The target is a bacterial DUF5615 domain-containing protein.

Target sequence: MEKIKLYIDEDLSDRIAVALRSKGFNVVSAHELDMRGKADKEQLAYATKHGRVLLPRNVKHFVILQREYYEKGMSHNGIVVTDYLPLKELSRRITNFLNVRQRDEIKNSLDWLQNYK

Starting minibinder: SRARAFLEGAERAEAKYARALRRRFSPGFLRELLGRFERAIEAGDEDEIREYGEIVEEVLAMAYSR

Predicted starting complex, target first:
């Protein structure tokens, strides 16, 4: 059973990545990797290349990218989108997501962090 | 209303194409999306109706492409 490796988009605080790592989760952020300012497509490609699930904010953009990937037969390691959440709530939901999902369960899938209360 | 009719059509399409949609979207994703769209309609929030309606269209386009 492989654990999820998470990549957090630049639209979210890098303090989330630090806090989650202190709890033993494998998490990096775009802020830490010199990926700030990269387009959503580049962020997903980077996460995919490095075996990571992407956690971005813009639901609409990632639904569009999901369709593009599907139509072109491209693969990714999973996307879990979120809308705005206060920092404490965001951290709690990410923790719940990482505890209940396995890497193989989310491959090529688009999920919503709202579902992990 | 036009938005309500679109929502009802989307709910029927989700049920009809559930297998195709689950290959790309978690079941919770679709439930949450349609719930948000319905709540936007009930609130009369035109910006959110447009936003979620566009997202629903993109999701359904994936189901119809097969």
């Amino acid at each position: 059973m492989e654990k999820i490796k998470l990549y957090i988009d630049e639209d979210l605080s890098d303090r989330i990545a630090v806090a989650l790592r202190s709890k033993g989760f494998n998490v990096v952020s775009a802020h830490e990797l010199d990926m700030r300012g990269k387009a959503d497509k580049e962020q997903l490609a980077y996460a995919t290349k490095h075996g990571r699930v992407l956690l971005p904010r813009n639901v609409k953009h990632f639904v569009i990218l999901q369709r593009e990937y599907y139509e072109k037969g491209m693969s990714h390691n999973g996307i879990v989108v979120t809308d705005y959440l206060p920092l404490k709530e965001l951290s709690r939901r990410i923790t719940n997501f990482l505890n209940v999902r396995q890497r193989d369960e989310i491959k090529n899938s688009l999920d919503w962090l709202q579902n992990y209360k | 209303s036009r938005a309500r009719a679109f929502l009802e059509g989307a709910e029927r399409a989700e049920a009809k194409y559930a297998r195709a949609l689950r290959r790309r979207f978690s079941p919770g994703f679709l439930r949450e999306l349609l719930g948000r769209f319905e709540r936007a309609i009930e609130a009369g929030d035109e910006d959110e109706i447009r936003e979620y309606g566009e997202i629903v269209e993109e999701v359904l386009a994936m189901a119809y492409s097969r």

Nothing here has been measured in a lab: every structure and every effect on binding is a model's prediction.

Q: True or false: compared with the starting design, Glu58His changes predicted binding very little?

A: False; predicted binding improves, and this variant becomes the baseline. On the binder's third helix, Glu58 rests against target Ile64 and forms a salt bridge with target Arg67. Histidine keeps the Ile64 contact, and it both hydrogen-bonds to Arg67 and packs against it. A flat, polar ring may suit this patch better than a negative charge does. Elsewhere, binder Leu33 eases away from target Trp112.

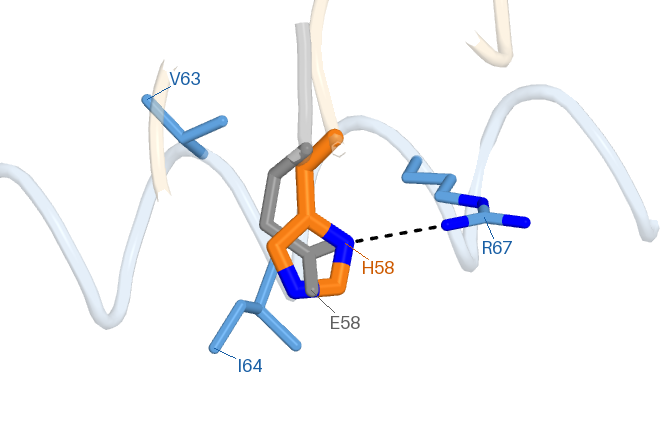
Glu58His beside target Val63, Ile64 and Arg67, with the old side chain in gray, the new one in orange and target residues in blue. Throughout, dashed lines are the polar contacts of just the one model drawn; the text follows the consensus of the predictions, so the two can differ.

Q: Does pairing Glu32Leu with Met62Gln improve predicted binding?

A: No, it's roughly neutral, so the baseline stays. Binder position 32, on the second helix, lies against target Trp112 as either glutamate or leucine. On the third helix, Met62 touches target Gln66, Arg67 and Tyr70. Glutamine gives up Tyr70 but adds a hydrogen bond to the backbone of target Val63. That could be an even trade, although the two mutations might also offset each other.

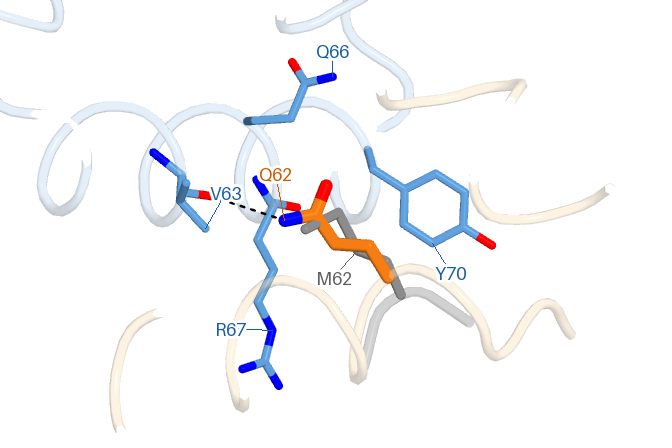
Met62Gln with target Val63, Gln66, Arg67 and Tyr70.

Q: Is the Arg36Gln variant expected to bind more tightly than the baseline?

A: No, less tightly, and arginine stays. From the binder's second helix, Arg36 leans on target Trp112 and makes a salt bridge with target Asp83. The shorter, neutral glutamine still reaches the tryptophan but cannot supply the charge pair, which is the likely reason for the loss.

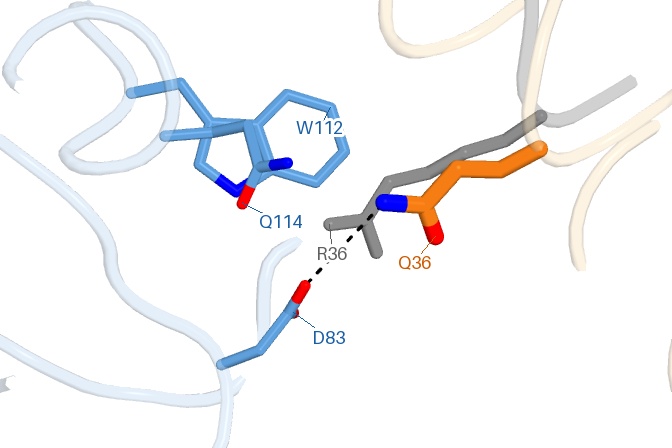
Arg36Gln near target Asp83, Trp112 and Gln114.

Q: Does the Arg24Ser variant gain or lose predicted affinity relative to the baseline?

A: Neither; computed affinity is about the same, and the baseline holds. Arg24, on the binder's first helix, uses its backbone to hydrogen-bond to target Gln66 and Leu110, and serine preserves both bonds. The side chain's contact shifts from target Tyr70 to Gln66. In this baseline, the backbone seems to do most of the work at position 24.

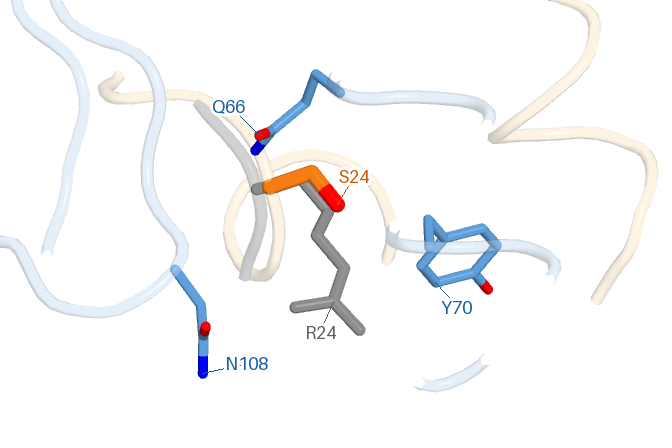
Arg24Ser with target Gln66, Tyr70 and Asn108.

Q: Would Arg24Asn together with Phe25Asp make the binder better?

A: Probably not; it looks far worse in the prediction, and neither mutation is kept. Binder Asn24 retains the arginine's backbone bonds and its contact with target Tyr70. In the adjoining binder loop, Phe25 nestles against target Gln66 and Leu110, whereas aspartate offers only a hydrogen bond to Gln66. Replacing an aromatic ring with a small charged group beside a leucine is the more plausible culprit, but this variant does not separate the two mutations.

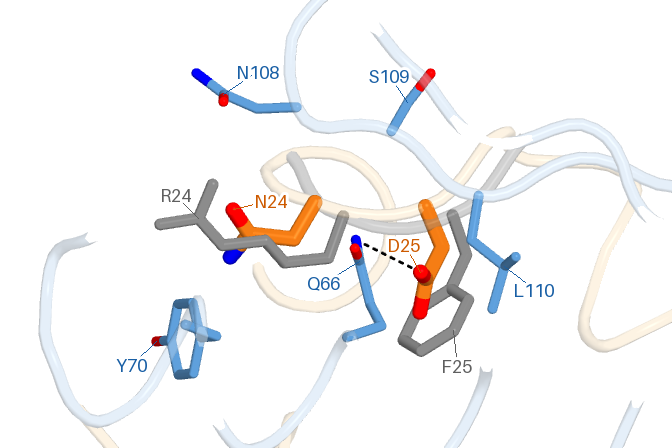
Arg24Asn and Phe25Asp among target Gln66, Tyr70, Asn108, Ser109 and Leu110.

Q: True or false: Arg23Glu makes very little difference to modelled binding?

A: True, and the baseline is unchanged. Position 23 on the binder's first helix only grazes target Asn108, whether it holds arginine or glutamate. Even a charge reversal is tolerated, presumably because the side chain sits at the fringe of the interface.

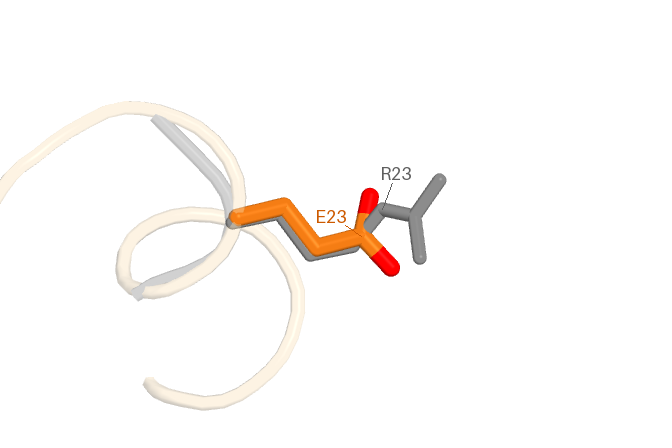
Arg23Glu, with no target residue near enough to be drawn.

Q: Does combining Leu33Ile with His58Glu improve predicted binding?

A: No, it makes predicted binding far worse, and the pair is dropped. On the binder's second helix, Ile33 presses against target Trp112, which leucine only brushes in this baseline. Glu58 restores the salt bridge to target Arg67 but loses the histidine's packing there, and binder Ile55 loses touch with target Val63. Undoing the favorable Glu58His mutation probably explains some of the decline. The share due to Leu33Ile can't be read from this pair.

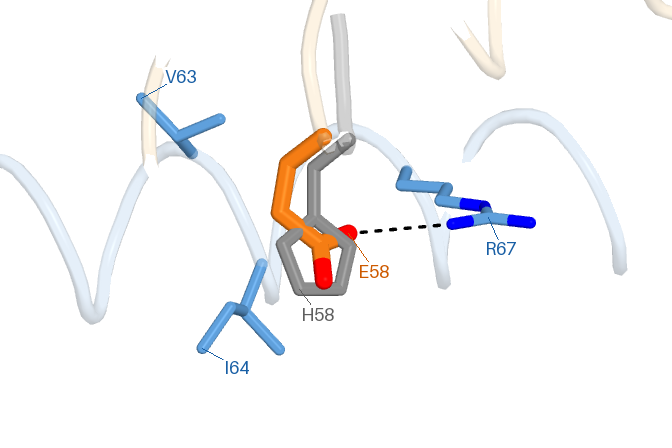
His58Glu beside target Val63, Ile64 and Arg67.

Q: Is the Ile55Arg variant predicted to hold the target more tightly than the baseline does?

A: No, less tightly, so isoleucine remains. Ile55, on the binder's third helix, sits against target Lys60 and Val63. Arginine keeps both contacts, reaches target Ile64 and hydrogen-bonds to the backbone of Lys60. Its neighbors shift, however: binder Glu48 and Tyr52 engage Lys60, while binder Glu54 loses its salt bridge to that lysine and His58 comes off Ile64. A long, positive side chain beside a lysine may disturb more than its extra contacts repay.

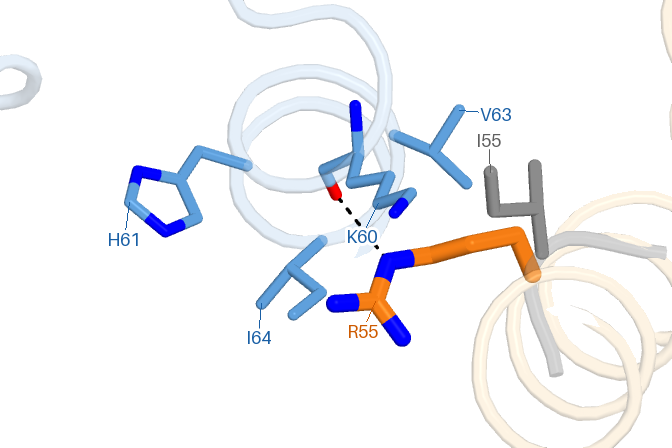
Ile55Arg with target Lys60, His61, Val63 and Ile64.

Q: Does Ser26Tyr gain or lose affinity for the target in the model?

A: It loses predicted affinity and is set aside. Ser26, in the loop between the binder's first two helices, hydrogen-bonds to target Asp111 and pairs backbone to backbone with target Leu110. Tyrosine keeps the backbone bond and still touches Asp111, but it now hydrogen-bonds to target Arg101 instead. The small serine's bond to the aspartate appears to be worth more than the longer reach.

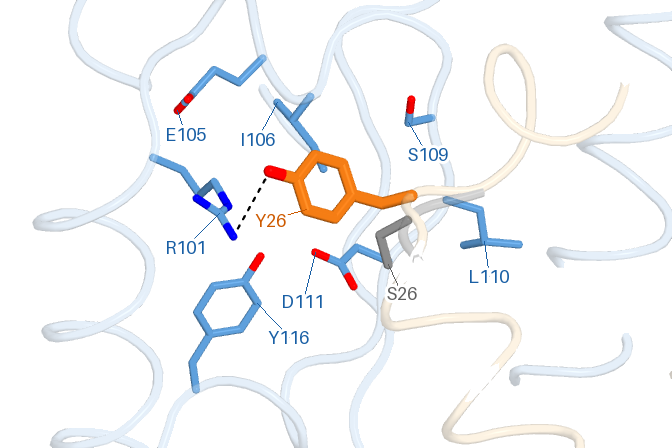
Ser26Tyr amid target residues including Arg101, Leu110 and Asp111.

Q: Would Gly28Tyr plus Met62Trp make for a better binder?

A: Probably not; predicted binding looks far worse, and both are discarded. Gly28, early in the binder's second helix, makes a backbone hydrogen bond to target Asn115, which tyrosine replaces with simple packing. Binder Trp62 holds on to target Arg67 and Tyr70 but loses target Gln66, and neighboring Ala61 is displaced from Arg67. The added bulk may spoil the fit, though neither mutation can be blamed individually.

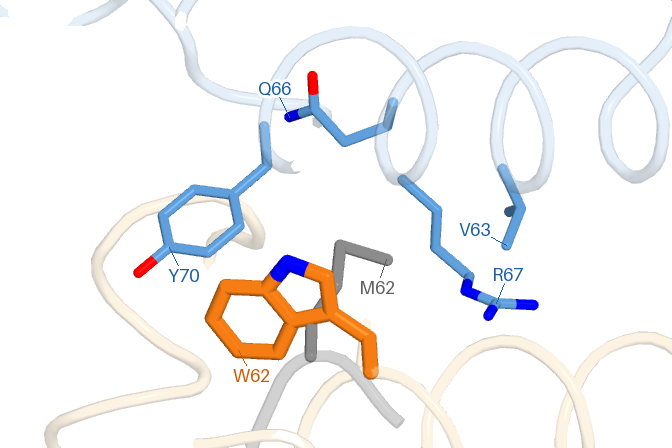
Met62Trp facing target Val63, Gln66, Arg67 and Tyr70.

Q: True or false: compared with the baseline, Met62Ile hardly changes computed binding?

A: False; computed binding improves, and Ile62 joins His58 in the baseline. Isoleucine touches the same target residues as methionine: Gln66, Arg67 and Tyr70. The new contacts appear at binder Arg24, which adds hydrogen bonds to target Gln66 and the backbone of target Met74, and settles against target Asn108. The compact, less flexible isoleucine may help this end of the binder sit more snugly, so part of the benefit could be indirect.

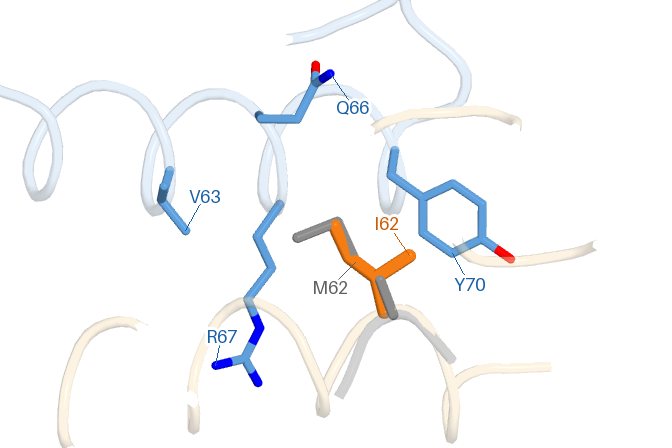
Met62Ile facing target Val63, Gln66, Arg67 and Tyr70.

Q: Does Glu54Gln improve modelled binding to the target?

A: No, it's roughly neutral, and glutamate stays. Glu54, on the binder's third helix, lies along target Lys60 and forms a salt bridge with it. Glutamine keeps the packing and substitutes a hydrogen bond. A neutral polar partner seems to be enough, perhaps because binder Glu51 still offers the lysine a negative charge.

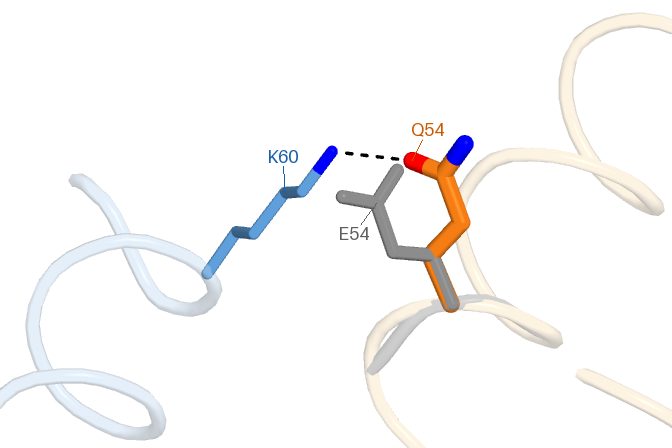
Glu54Gln next to target Lys60.

Q: Is a variant carrying Ala20Lys and Glu42Asp expected to bind more tightly than the baseline?

A: Yes, more tightly, and both mutations are carried forward. Ala20, on the binder's first helix, has no lasting contact with the target, and lysine only skims target Tyr70. Position 42, on the second helix, makes no stable contact before or after. Elsewhere, binder Ser65 gains a hydrogen bond to Tyr70 and His58 picks up packing against target Arg67, while binder Phe25 and Ile62 lose contact with target Val63 and Gln66, respectively. These shifts don't clearly explain the gain or show which mutation is responsible.

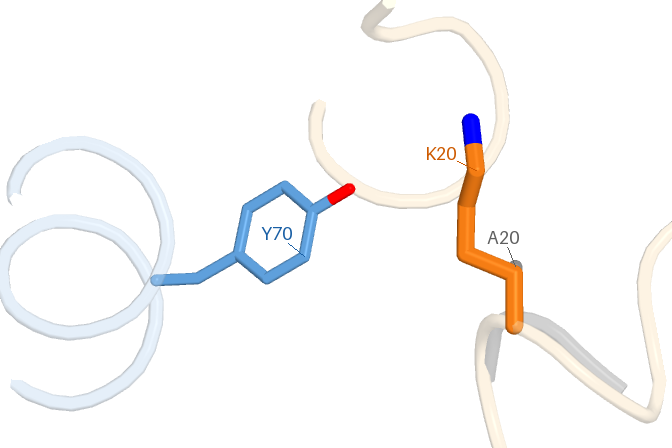
Ala20Lys near target Tyr70.

Q: Does the Gly28Pro variant gain or lose computed affinity?

A: Neither; predicted affinity is essentially conserved, and glycine is retained. Proline loses the backbone hydrogen bond from binder position 28 to target Asn115 and rests against that residue instead, while binder Phe25 regains target Val63. Proline often fits well at the start of a helix, which may help make up for the missing bond.

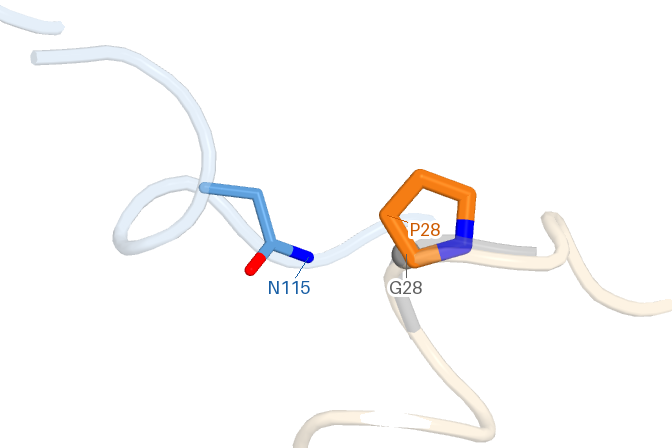
Gly28Pro beside target Asn115.

Q: Would Leu33Ile on its own make the binder better?

A: Probably not; it looks worse in the model, so leucine stays. Both side chains meet target Trp112, but with isoleucine, hydrogen bonds disappear elsewhere: from binder Arg24, Ser26 and Gly28 to target Gln66, Ser109 and Asn115, respectively. Isoleucine branches closer to the backbone and may nudge the helix and the loop before it. This suggests that it also contributes to the decline when paired with His58Glu.

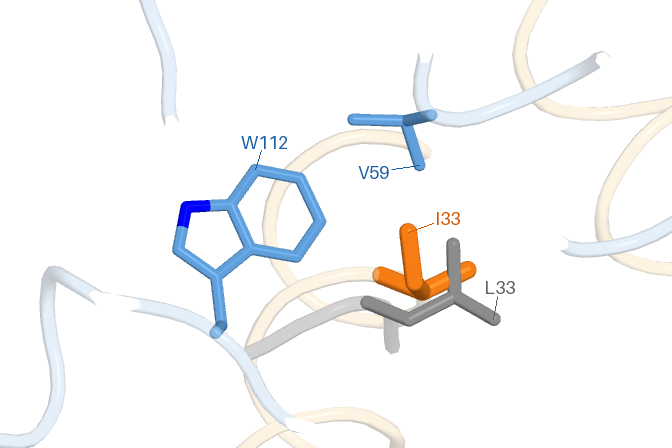
Leu33Ile with target Val59 and Trp112.

Q: True or false: the binder mutation Arg66Gln leaves predicted binding about where it is?

A: True, so the baseline stands. This is the binder's last residue, and it makes only glancing contact with target Tyr70 in either form. With so little interaction at stake, removing its charge seems to cost little.

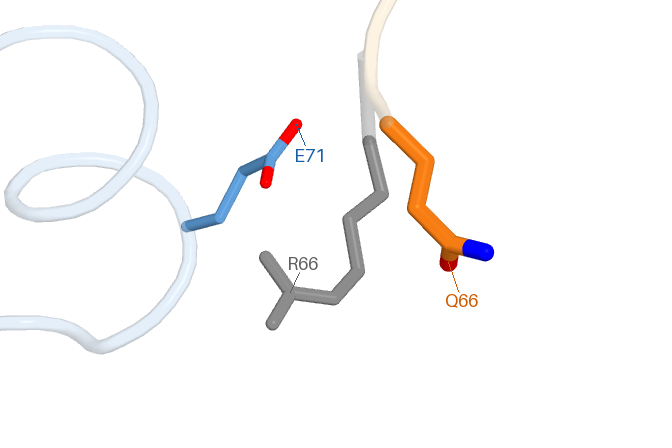
Binder Arg66Gln near target Glu71.

Q: Does Arg23Leu with Glu51Leu improve predicted binding?

A: No, the pair is roughly neutral and isn't adopted. Binder position 23 stays peripheral, brushing target Asn108 but no longer Tyr70. On the third helix, Leu51 loses the glutamate's salt bridge to target Lys60 while still lying against it. Binder Glu54 keeps its own bridge, so, as with Glu54Gln, one acidic partner for this lysine may suffice.

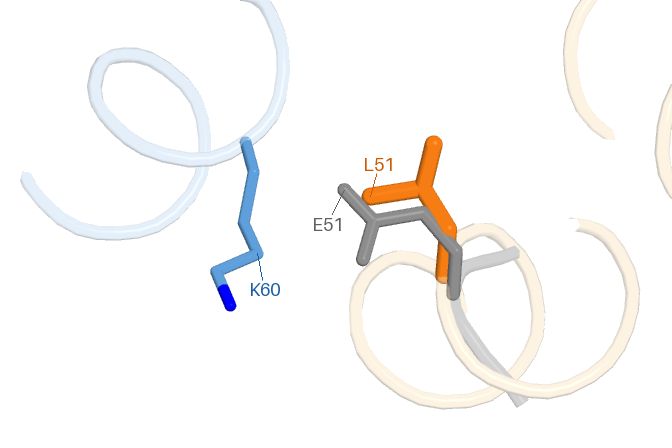
Glu51Leu next to target Lys60.

The best design overall carries Ala20Lys, Glu42Asp, Glu58His and Met62Ile. It is predicted to bind far better than the starting design, and its interface is modelled with confidence.

Final sequence: SRARAFLEGAERAEAKYARKLRRRFSPGFLRELLGRFERAIDAGDEDEIREYGEIVEHVLAIAYSR

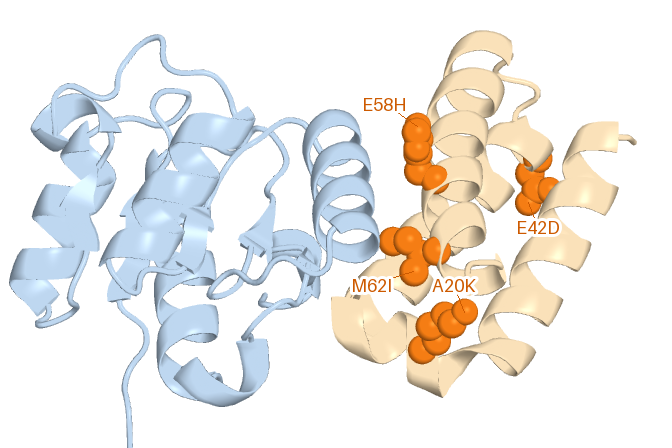
The final complex, with the target in pale blue, the binder in pale orange and side chains that differ from the start as orange spheres.

Along the target's stretch from Ser109 to Trp112, the predictions favor backbone hydrogen bonds from binder positions 24 and 26, with a small serine at 26 to meet target Asp111. Hydrophobic binder residues surround these bonds: probably an aromatic ring at 25, leucine at 33, and Phe29, which makes broad contact but is never varied. Arginine is preferred at 36, where it pairs with target Asp83.

Against the target helix running from Val59 to Tyr70, the predictions favor isoleucine at binder positions 55 and 62 and histidine at 58. Either Glu51 or Glu54 can apparently give up its charge while the other still serves target Lys60. Binder Lys20 and Asp42 help as a pair, for unclear reasons, while positions 23 and 66 look tolerant.

The changes to avoid, on these predictions, are arginine at 55, tyrosine at 26, isoleucine at 33, glutamine at 36 and a return to glutamate at 58, along with Asn24 combined with Asp25, and bulky aromatics at 28 and 62 together.